# A nanobody against an IPExxxVDY family protein

The starting design is a 123-residue nanobody that meets its target, an IPExxxVDY family protein from a Cytophagales bacterium, mainly through CDR3. Every structure and binding outcome here comes from a model, and none has been measured.

Target: MQYRSFTSMVKRSKLQIDYEYDFRVVGLIAAIKEYKLAWALNKQLHWRFIKEADHVLDFKADQRLVISHFAYLREHTGFRLLKNRAVEHTGQSRPFLIPERKNYDYWLLVYGDPLPSEFTALLEDLNHINWIQYCKEEPLEDLRSKDNLII

Starting nanobody: QVQLQESGGGLVQAGGSLRLSCTTSGLTSSIKAISWFRQAPGEEREFVGAIYWTTGTTDYADSVKGRFTISRDNAKNTFYLQMNSLKTEDTAVYYCAASRNSLGISRIDLDYWGQGTQVTVSS

The predicted pose of the binder on its target:
């Protein structure tokens, strides 16, 4: 999975309309720092989130979006945790990864084509984490900015 | 650490039934699901079915749905795979596996695996 960032930049900037969305996405409302949320997920769900390089998106007119990013990737399944509000280095006018959903603090990307029962159980597990006040799957077709989630 | 041990495998004629057991031991408080997989010679391991530890909800591969049933005992440390209407294509080594994650119970990247038990279905 190590080559997605370059591929996603190319796909977003050109005439390619066939993006591969091999994940589902859950919006999280959790008013805590990303490292504390990652820690809570690791402790309560026995995940192994590790801080990754920030997710960087370059847009026209010298606009840049820098998003804090954790990953827990296995051979066939995995998760990425992305902060919705950009880190302090985005002095341009793009403060959000998904601007049409500013109410979410984080996005959890879910890989591995889960069974319906697996996804339901995941949402239930997330809902029982004290720091997560709300979680909901957002259908990718409902997100205009969904290409920003491609790493 | 969680240990898993399968038992109950053997030789059975097509159309017959067999019940496999998976006994769990060790630090099981973190287990979310028990899954059954099988592997025929020269093939990759394939998902058979799973049961969630807390709720008892089950899922099955399409190839075994309606014929196989997963259950657990009252002490909640032994899980069963009841296999009915067996076919020769069900011949395989059967594995139980445990996951600490709600995701991936149908995938081979689970946390703990048993050693397997052979099931042979003759015509």
């Amino acid at each position: 999975m190590q080559y997605r960032s370059f591929t996603s930049m190319v796909k977003r900037s050109k005439l390619q309309i066939d993006y591969e969305y091999d994940f589902r996405v859950v919006g999280l409302i959790a008013a805590i720092k990303e490292y504390k949320l990652a820690w809570a997920l690791n402790k309560q769900l026995h995940w192994r989130f590790i801080k990754e390089a920030d997710h960087v998106l370059d847009f026209k007119a010298d606009q840049r979006l820098v998003i804090s990013h954790f990953a827990y990737l296995r051979e066939h399944t995995g998760f990425r945790l992305l902060k919705n509000r950009a880190v302090e280095h985005t002095g341009q006018s793009r403060p959000f990864l998904i601007p049409e959903r500013k109410n979410y603090d984080y996005w959890l990307l879910v890989y591995g084509d889960p069974l319906p029962s697996e996804f339901t159980a995941l949402l239930e597990d997330l809902n029982h984490i004290n720091w997560i006040q709300y979680c909901k799957e957002e259908p990718l077709e409902d997100l205009r900015s969904k290409d920003n989630l491609i790493i | 650490q969680v240990q898993l041990q399968e038992s109950g495998g053997g030789l059975v004629q097509a159309g017959g039934s067999l019940r496999l057991s998976c006994t769990t031991s060790g630090l099981t408080s973190s287990i979310k699901a028990i899954s059954w997989f099988r592997q025929a010679p020269g093939e990759e391991r394939e998902f058979v079915g799973a049961i969630y530890w807390t709720t008892g909800t089950t899922d099955y591969a399409d190839s075994v749905k309606g014929r196989f049933t997963i259950s657990r005992d009252n002490a909640k440390n032994t899980f069963y795979l009841q296999m009915n209407s067996l076919k020769t294509e069900d011949t395989a080594v059967y594995y139980c596996a445990a996951s600490r994650n709600s995701l991936g119970i149908s995938r081979i990247d689970l946390d703990y695996w048993g050693q397997g038990t052979q099931v042979t279905v003759s015509s």

Numbering is sequential along each chain, with no antibody scheme applied. CDR3 reaches from the target's R74–T77 loop, across a hydrophobic patch at F79, V110 and P114, to the helix carrying E118 and D125. CDR2 also meets that helix, while CDR1 touches target H46 and D125.

Each mutant is built on the running best and compared with it. Replaced residues always belong to the nanobody, and the partners they touch to the target.

## CDR3 and the target's loops

What does R100Q+L110A do, given that R100 rests against target H46 and L110 only grazes R74?

Prediction: Binding is about unchanged, so the starting design remains the running best. Q100 brushes L45 and H46, and A110 still grazes R74. Neither original side chain seems essential.

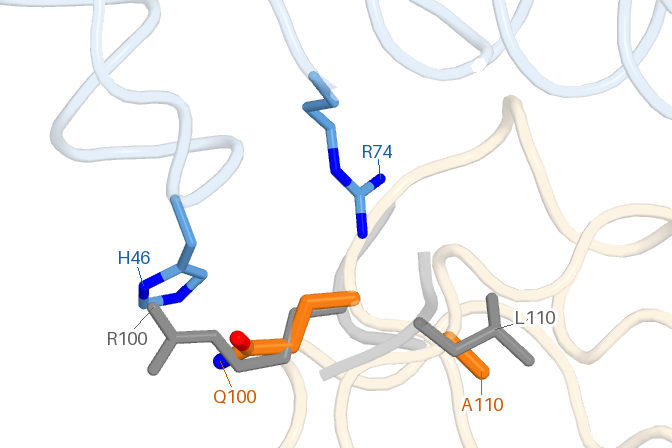
R100Q+L110A beside target H46 and R74, with old side chains gray, new ones orange and target residues blue. Each close-up shows one of several predicted models, with close polar atoms joined by dashes; only those that persist from model to model count as bonds in the text.

R100 lies on target H46, while S102 touches A121 and hydrogen-bonds to D125. How does R100K+S102R fare?

Prediction: Binding is weaker, and the mutant is dropped. The model finds no reliable placement for it. Arginine could pair with D125, but may be too long for the space serine occupies.

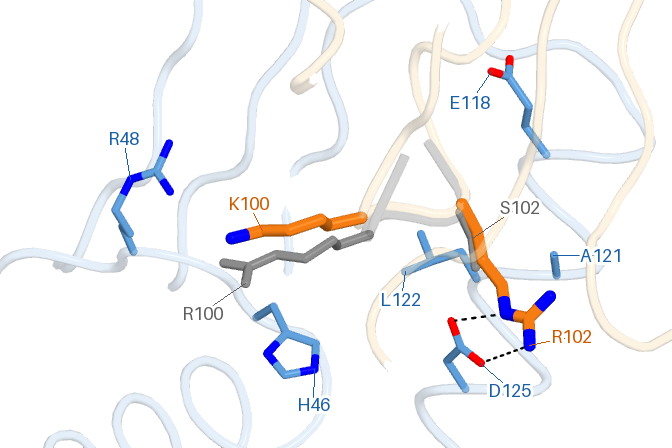
R100K+S102R near target H46, A121 and D125.

S30 touches target H46, and D109 hydrogen-bonds along the R74–T77 loop. What follows from S30I+D109E?

Prediction: Binding is much stronger, making this the running best. I30 keeps the H46 contact with a more hydrophobic side chain. E109 retains the loop bonds and adds one to the backbone of E75, despite approaching that residue's negative charge. Its extra reach may help, though the two replacements share the credit.

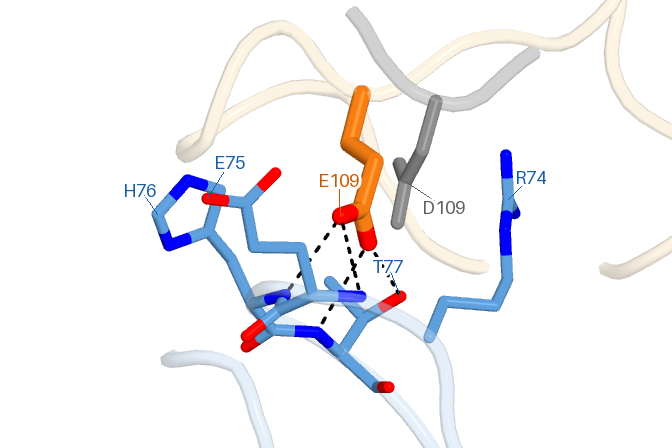
D109E at the target's R74–T77 loop.

## Around the target's S117–D125 helix

Y52 lies against target S117, E118 and A121. I105 touches L115 and E118, and S106 bonds to the backbone of G112 and D113. What happens with Y52R+I105A+S106N?

Prediction: The mutant binds far more weakly and is set aside. No convincing complex emerges. Losing both the aromatic ring and the isoleucine probably strips away too much packing around E118.

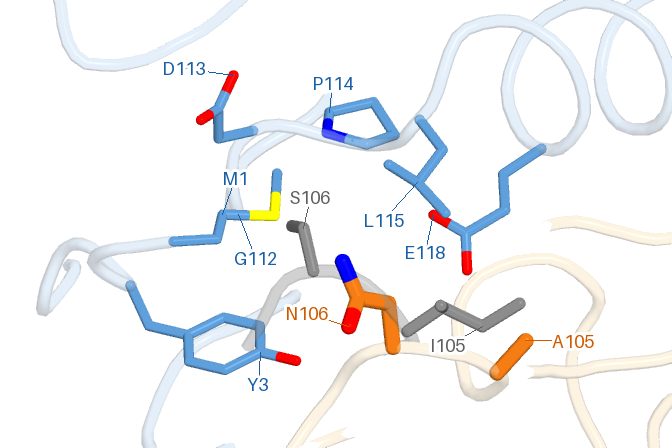
I105A+S106N near target G112, D113, L115 and E118.

K32 now only skims target Q44, L45 and D125, while T55 rests on E124. What is the effect of K32N+T55W?

Prediction: Binding is much weaker, and neither replacement is kept. The nanobody's position becomes uncertain. Tryptophan may crowd the helix, and asparagine removes a positive charge near acidic D125.

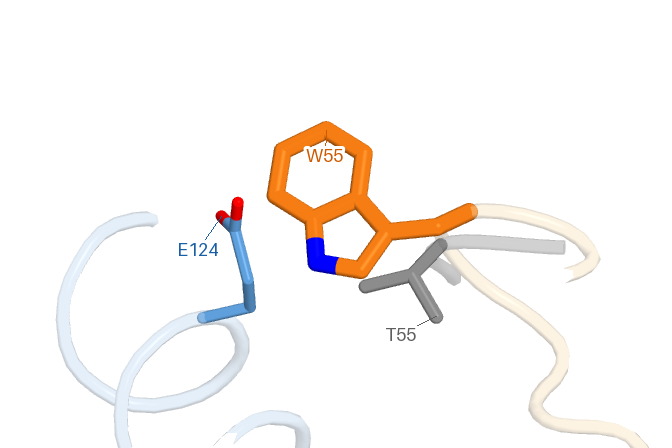
T55W beside target E124, with the mutant laid onto the earlier design's pose.

T54 hydrogen-bonds to target D125, and R100 now sits near the similarly charged R48. How does T54S+R100L compare?

Prediction: Binding is stronger, and both replacements carry forward. S54 keeps the D125 bond, bonds to the A121 backbone and touches E124. L100 lightly meets L45, H46 and W47. A closer fit of the small hydroxyl side chain and relief of charge repulsion are both plausible, although removing R100 brought no gain in the earlier mutant with glutamine.

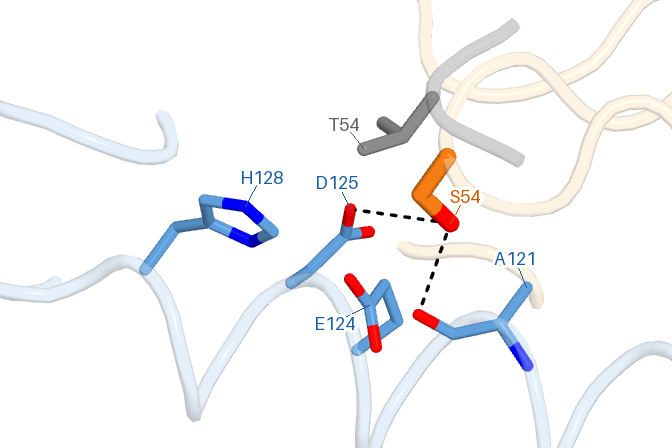
T54S beside target A121, E124 and D125.

Y52 covers target S117, E118 and A121, S54 bonds to A121 and D125, and S106 bonds to G112 and D113. What about Y52L+S54T+S106L?

Prediction: Far weaker binding leaves the running best in place. The model cannot settle on a pose. Threonine at 54 was compatible with docking before, so suspicion falls more on the lost ring at 52 or the added bulk at 106.

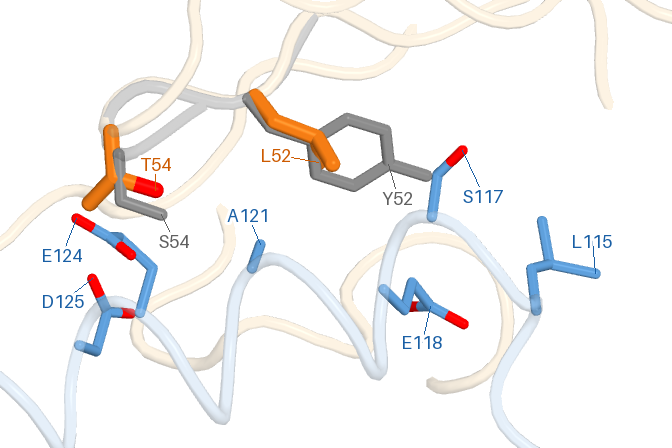
Y52L+S54T near target S117, E118, A121 and D125, with the mutant laid onto the earlier design's pose.

K32 touches target L45 and D125. N101 lies against W47 and F79 and hydrogen-bonds to Y72. What does K32R+N101T change?

Prediction: Binding strengthens, and this becomes the running best. R32 forms a salt bridge with D125. T101 packs against W47, Y72 and F79 and bonds to R74, while nanobody L100 gains a backbone bond to W47. Threonine's methyl group may suit the aromatic cluster, and arginine may reach the acid more easily.

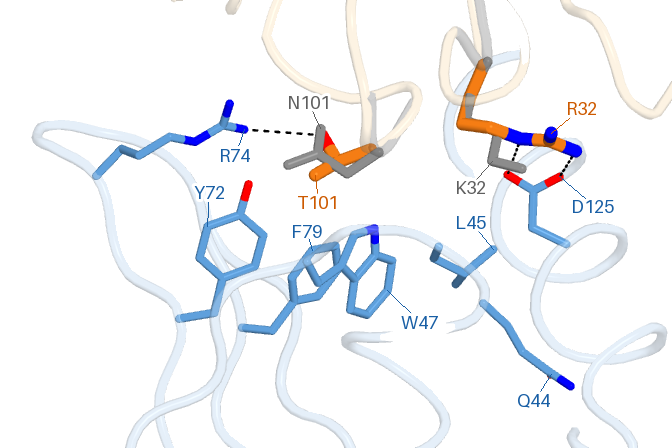
K32R+N101T with target W47, Y72, R74, F79 and D125.

D59 hydrogen-bonds to target S117, G104 uses its backbone to bind E118, and S106 bonds to G112 and D113. Where does D59S+G104L+S106E lead?

Prediction: This mutant is much weaker in binding and is not retained. It has no dependable docked structure. Leucine may disturb a backbone shape that glycine allows, and glutamate brings negative charge toward D113 and E118.

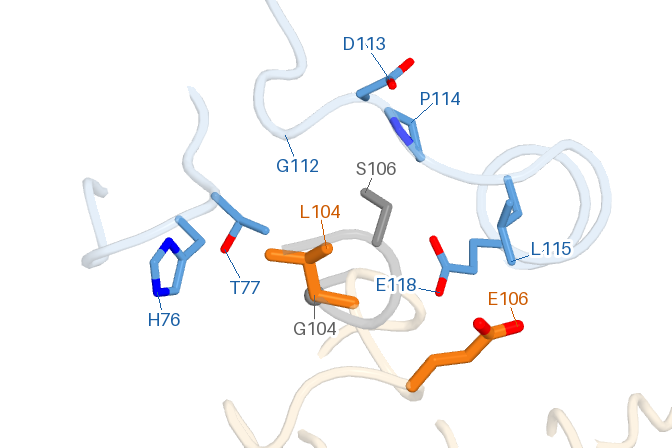
G104L+S106E near target G112, D113 and E118.

## The hydrophobic patch and its rim

T101 sits among target W47, Y72 and F79 and bonds to R74. L103 rests on F79, V110 and P114. What comes of T101M+L103F?

Prediction: Binding is far weaker, so the running best stands. M101 keeps the aromatic contacts but loses the R74 bond. F103 additionally reaches T77, Y111 and E118, yet nanobody L100 loses its bond to W47 and I105 its packing on L115 and E118. The larger side chains may push the loop out of position.

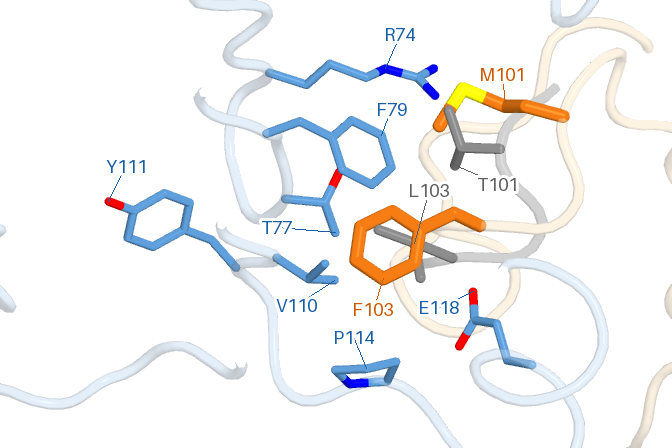
T101M+L103F with target R74, F79, V110 and P114.

I30 touches target H46, L103 sits on the hydrophobic patch, and I105 packs against L115 and E118. How does I30V+L103V+I105L perform?

Prediction: Weaker binding rules out carrying it forward. V30 still meets H46. V103 picks up T77 and L122 but loses V110, and L105 keeps only its backbone bond to E118. Valine may be too short to fill the patch, though the other replacements could contribute.

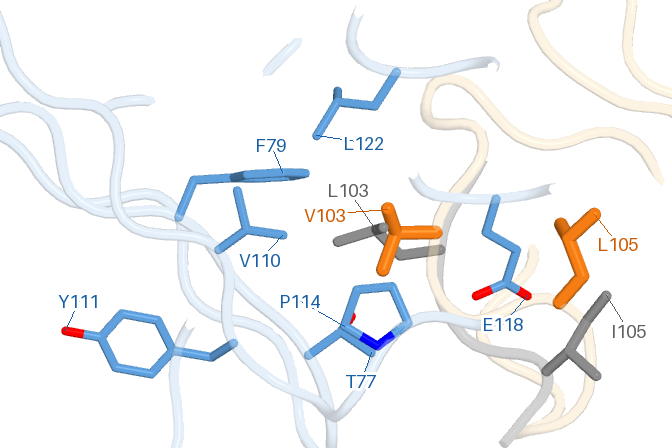
L103V+I105L near target F79, V110, P114, E118 and L122.

T101 engages the target's aromatic cluster and R74, while E109 hydrogen-bonds to E75, H76 and T77. What is expected of T101N+E109Y?

Prediction: Binding becomes much weaker, and the mutant is discarded. N101 makes only glancing contacts. Y109 leans on E75 and H76 without the hydrogen bonds. The likely cost is losing a carboxylate that can accept several bonds from the loop, compounded by looser packing at 101.

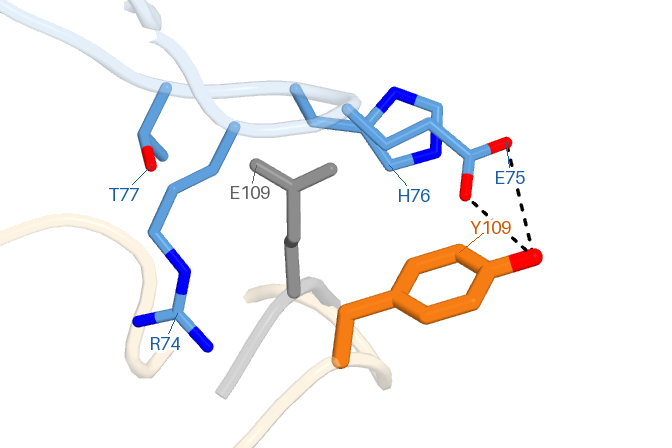
E109Y at the target's R74–T77 loop.

S102 hydrogen-bonds to target D125, and D111 forms a salt bridge with R74. What does S102E+D111P do?

Prediction: Binding is far weaker, and the running best is retained. No pose is trustworthy. Glutamate would face an acidic helix, while proline removes the salt bridge and restricts the backbone; either could be responsible.

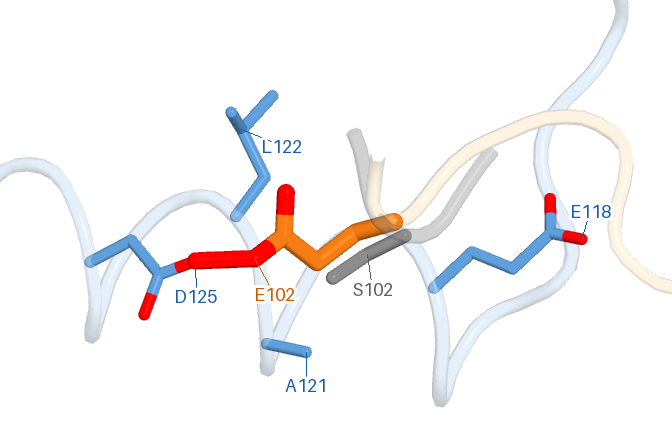
S102E near target E118, A121, L122 and D125.

S102 bonds to target D125, and R107 lies along H76, T77 and G112. How does S102L+R107H turn out?

Prediction: Binding stays about level, and the mutant is not adopted. L102 exchanges the hydrogen bond for packing on A121 and L122, and H107 still touches H76 and G112. Position 102 can evidently hold something larger than serine, so the earlier difficulties there may involve charge more than size.

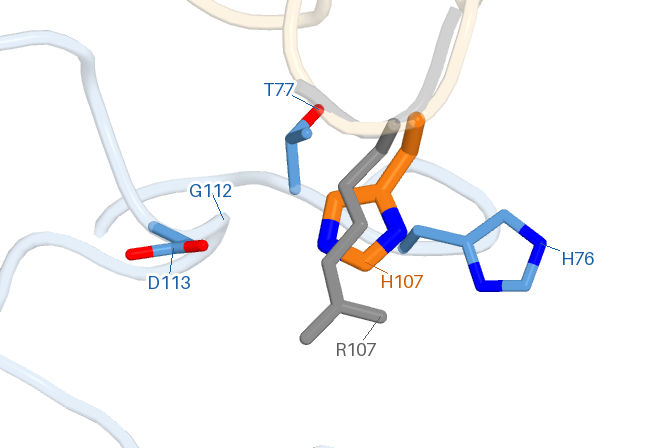
R107H beside target H76, T77 and G112.

T101 packs into the target's aromatic cluster, and both it and D111 bind R74. What results from T101M+D111Q?

Prediction: Much weaker binding means neither is kept. M101 touches Y72 and R74 but leaves W47 and F79, and Q111 finds no lasting partner. With both the hydrogen bond and the salt bridge to R74 gone, this side of CDR3 is probably less well anchored.

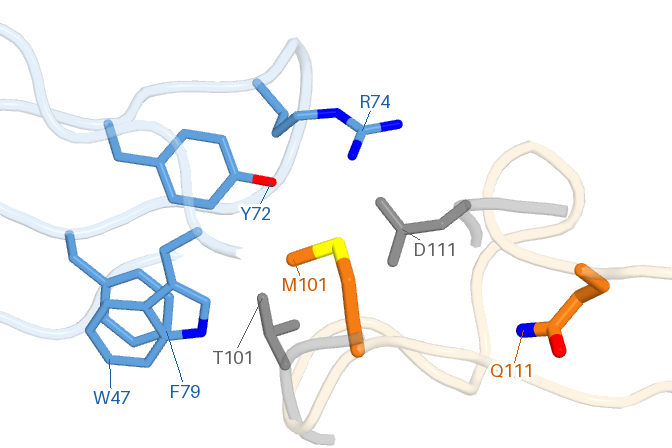
T101M+D111Q with target W47, Y72, R74 and F79.

L103 contacts target F79, V110 and P114, I105 touches L115 and E118, and S106 bonds to G112 and D113. What does L103I+I105V+S106A bring?

Prediction: Binding is stronger, giving a new running best. I103 keeps leucine's partners and adds T77, E118 and L122. V105 retains packing and a backbone bond at E118, while A106 gives up serine's bonds. Nanobody S102 switches from D125 to the backbone of E118 and L122. Isoleucine's shape may fit the patch better, with smaller neighbors letting the loop settle.

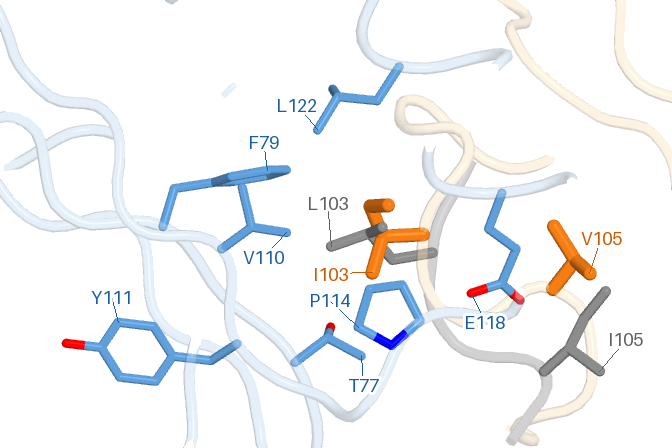
L103I+I105V with target T77, F79, V110, P114, E118 and L122.

## CDR1 and CDR3 contacts around the edge

I30 rests on target H46, and R32 forms a salt bridge with D125. What is the outcome of I30L+R32K?

Prediction: The mutant binds much more weakly and is left behind. L30 still touches H46, but K32 only skims L45 and D125. Nanobody L100 and T101 also lose their hold on W47. Although both replacements are conservative, losing the salt bridge may loosen the neighboring loop too.

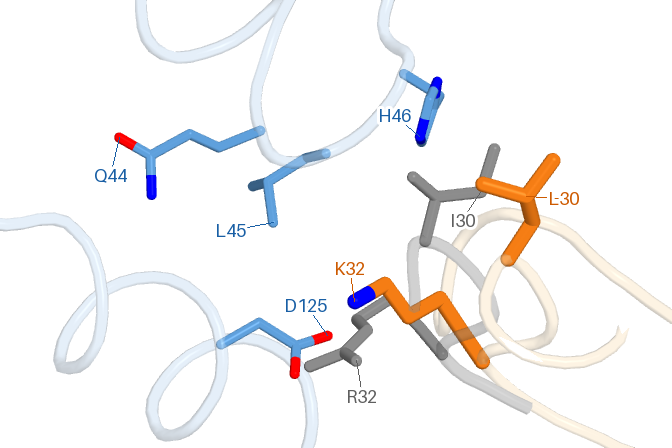
I30L+R32K near target L45, H46 and D125.

S102 touches target A121 and bonds to the backbone of E118 and L122, while E109 bonds along the R74–T77 loop. How does S102K+E109N fare?

Prediction: Binding is far weaker, and the running best is unchanged. The model cannot place this mutant with confidence. Lysine may fit poorly against the helix, and the shorter, neutral asparagine is unlikely to reproduce glutamate's bonds.

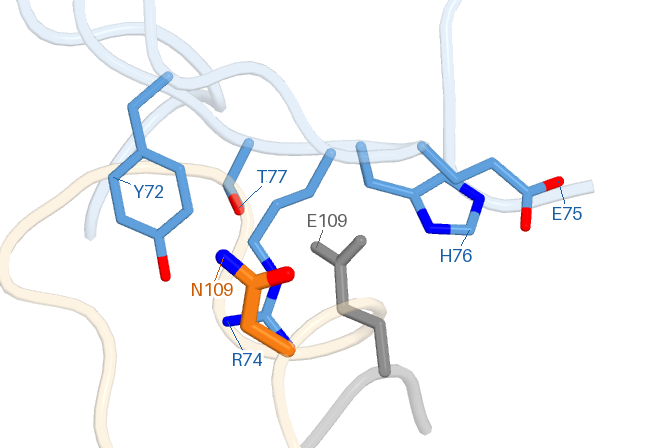
E109N near the target's R74–T77 loop, with the mutant laid onto the earlier design's pose.

## What this target wants from a binder

The best design overall carries S30I+K32R+T54S+R100L+N101T+L103I+I105V+S106A+D109E. Its predicted binding is much stronger than the starting design's, and its interface is confidently modelled.

Final nanobody: QVQLQESGGGLVQAGGSLRLSCTTSGLTSIIRAISWFRQAPGEEREFVGAIYWSTGTTDYADSVKGRFTISRDNAKNTFYLQMNSLKTEDTAVYYCAASLTSIGVARIELDYWGQGTQVTVSS

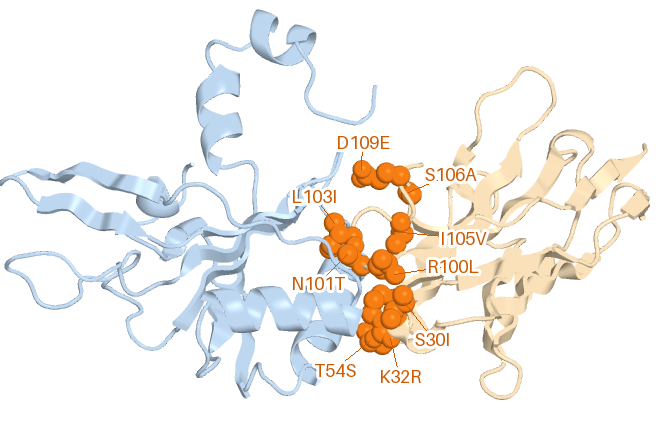
The whole final complex, target pale blue and nanobody pale orange, with side chains that differ from the start as orange spheres.

Because replacements came in groups, preferences at single positions are inferences. The predictions favor a compact hydrophobic center in CDR3: I103 on the target's F79, V110 and P114 patch, T101 against W47 and F79, and small residues at 104–106, with the backbones of G104 and V105 bonding to E118.

Around that center, they favor glutamate at 109 for the target's R74–T77 loop, aspartate at 111 for R74 and arginine at 32 for D125. Nanobody Y52 and S54 supply a ring and a small hydroxyl against the helix, while I30 and L100 cover target H46.

The predictions argue against charged residues at 102, methionine at 101, added bulk at 55, 103, 104 or 106, and giving up Y52 or the acids at 109 and 111. Close fit with the polar anchors intact appears to matter more than simply touching more of the target.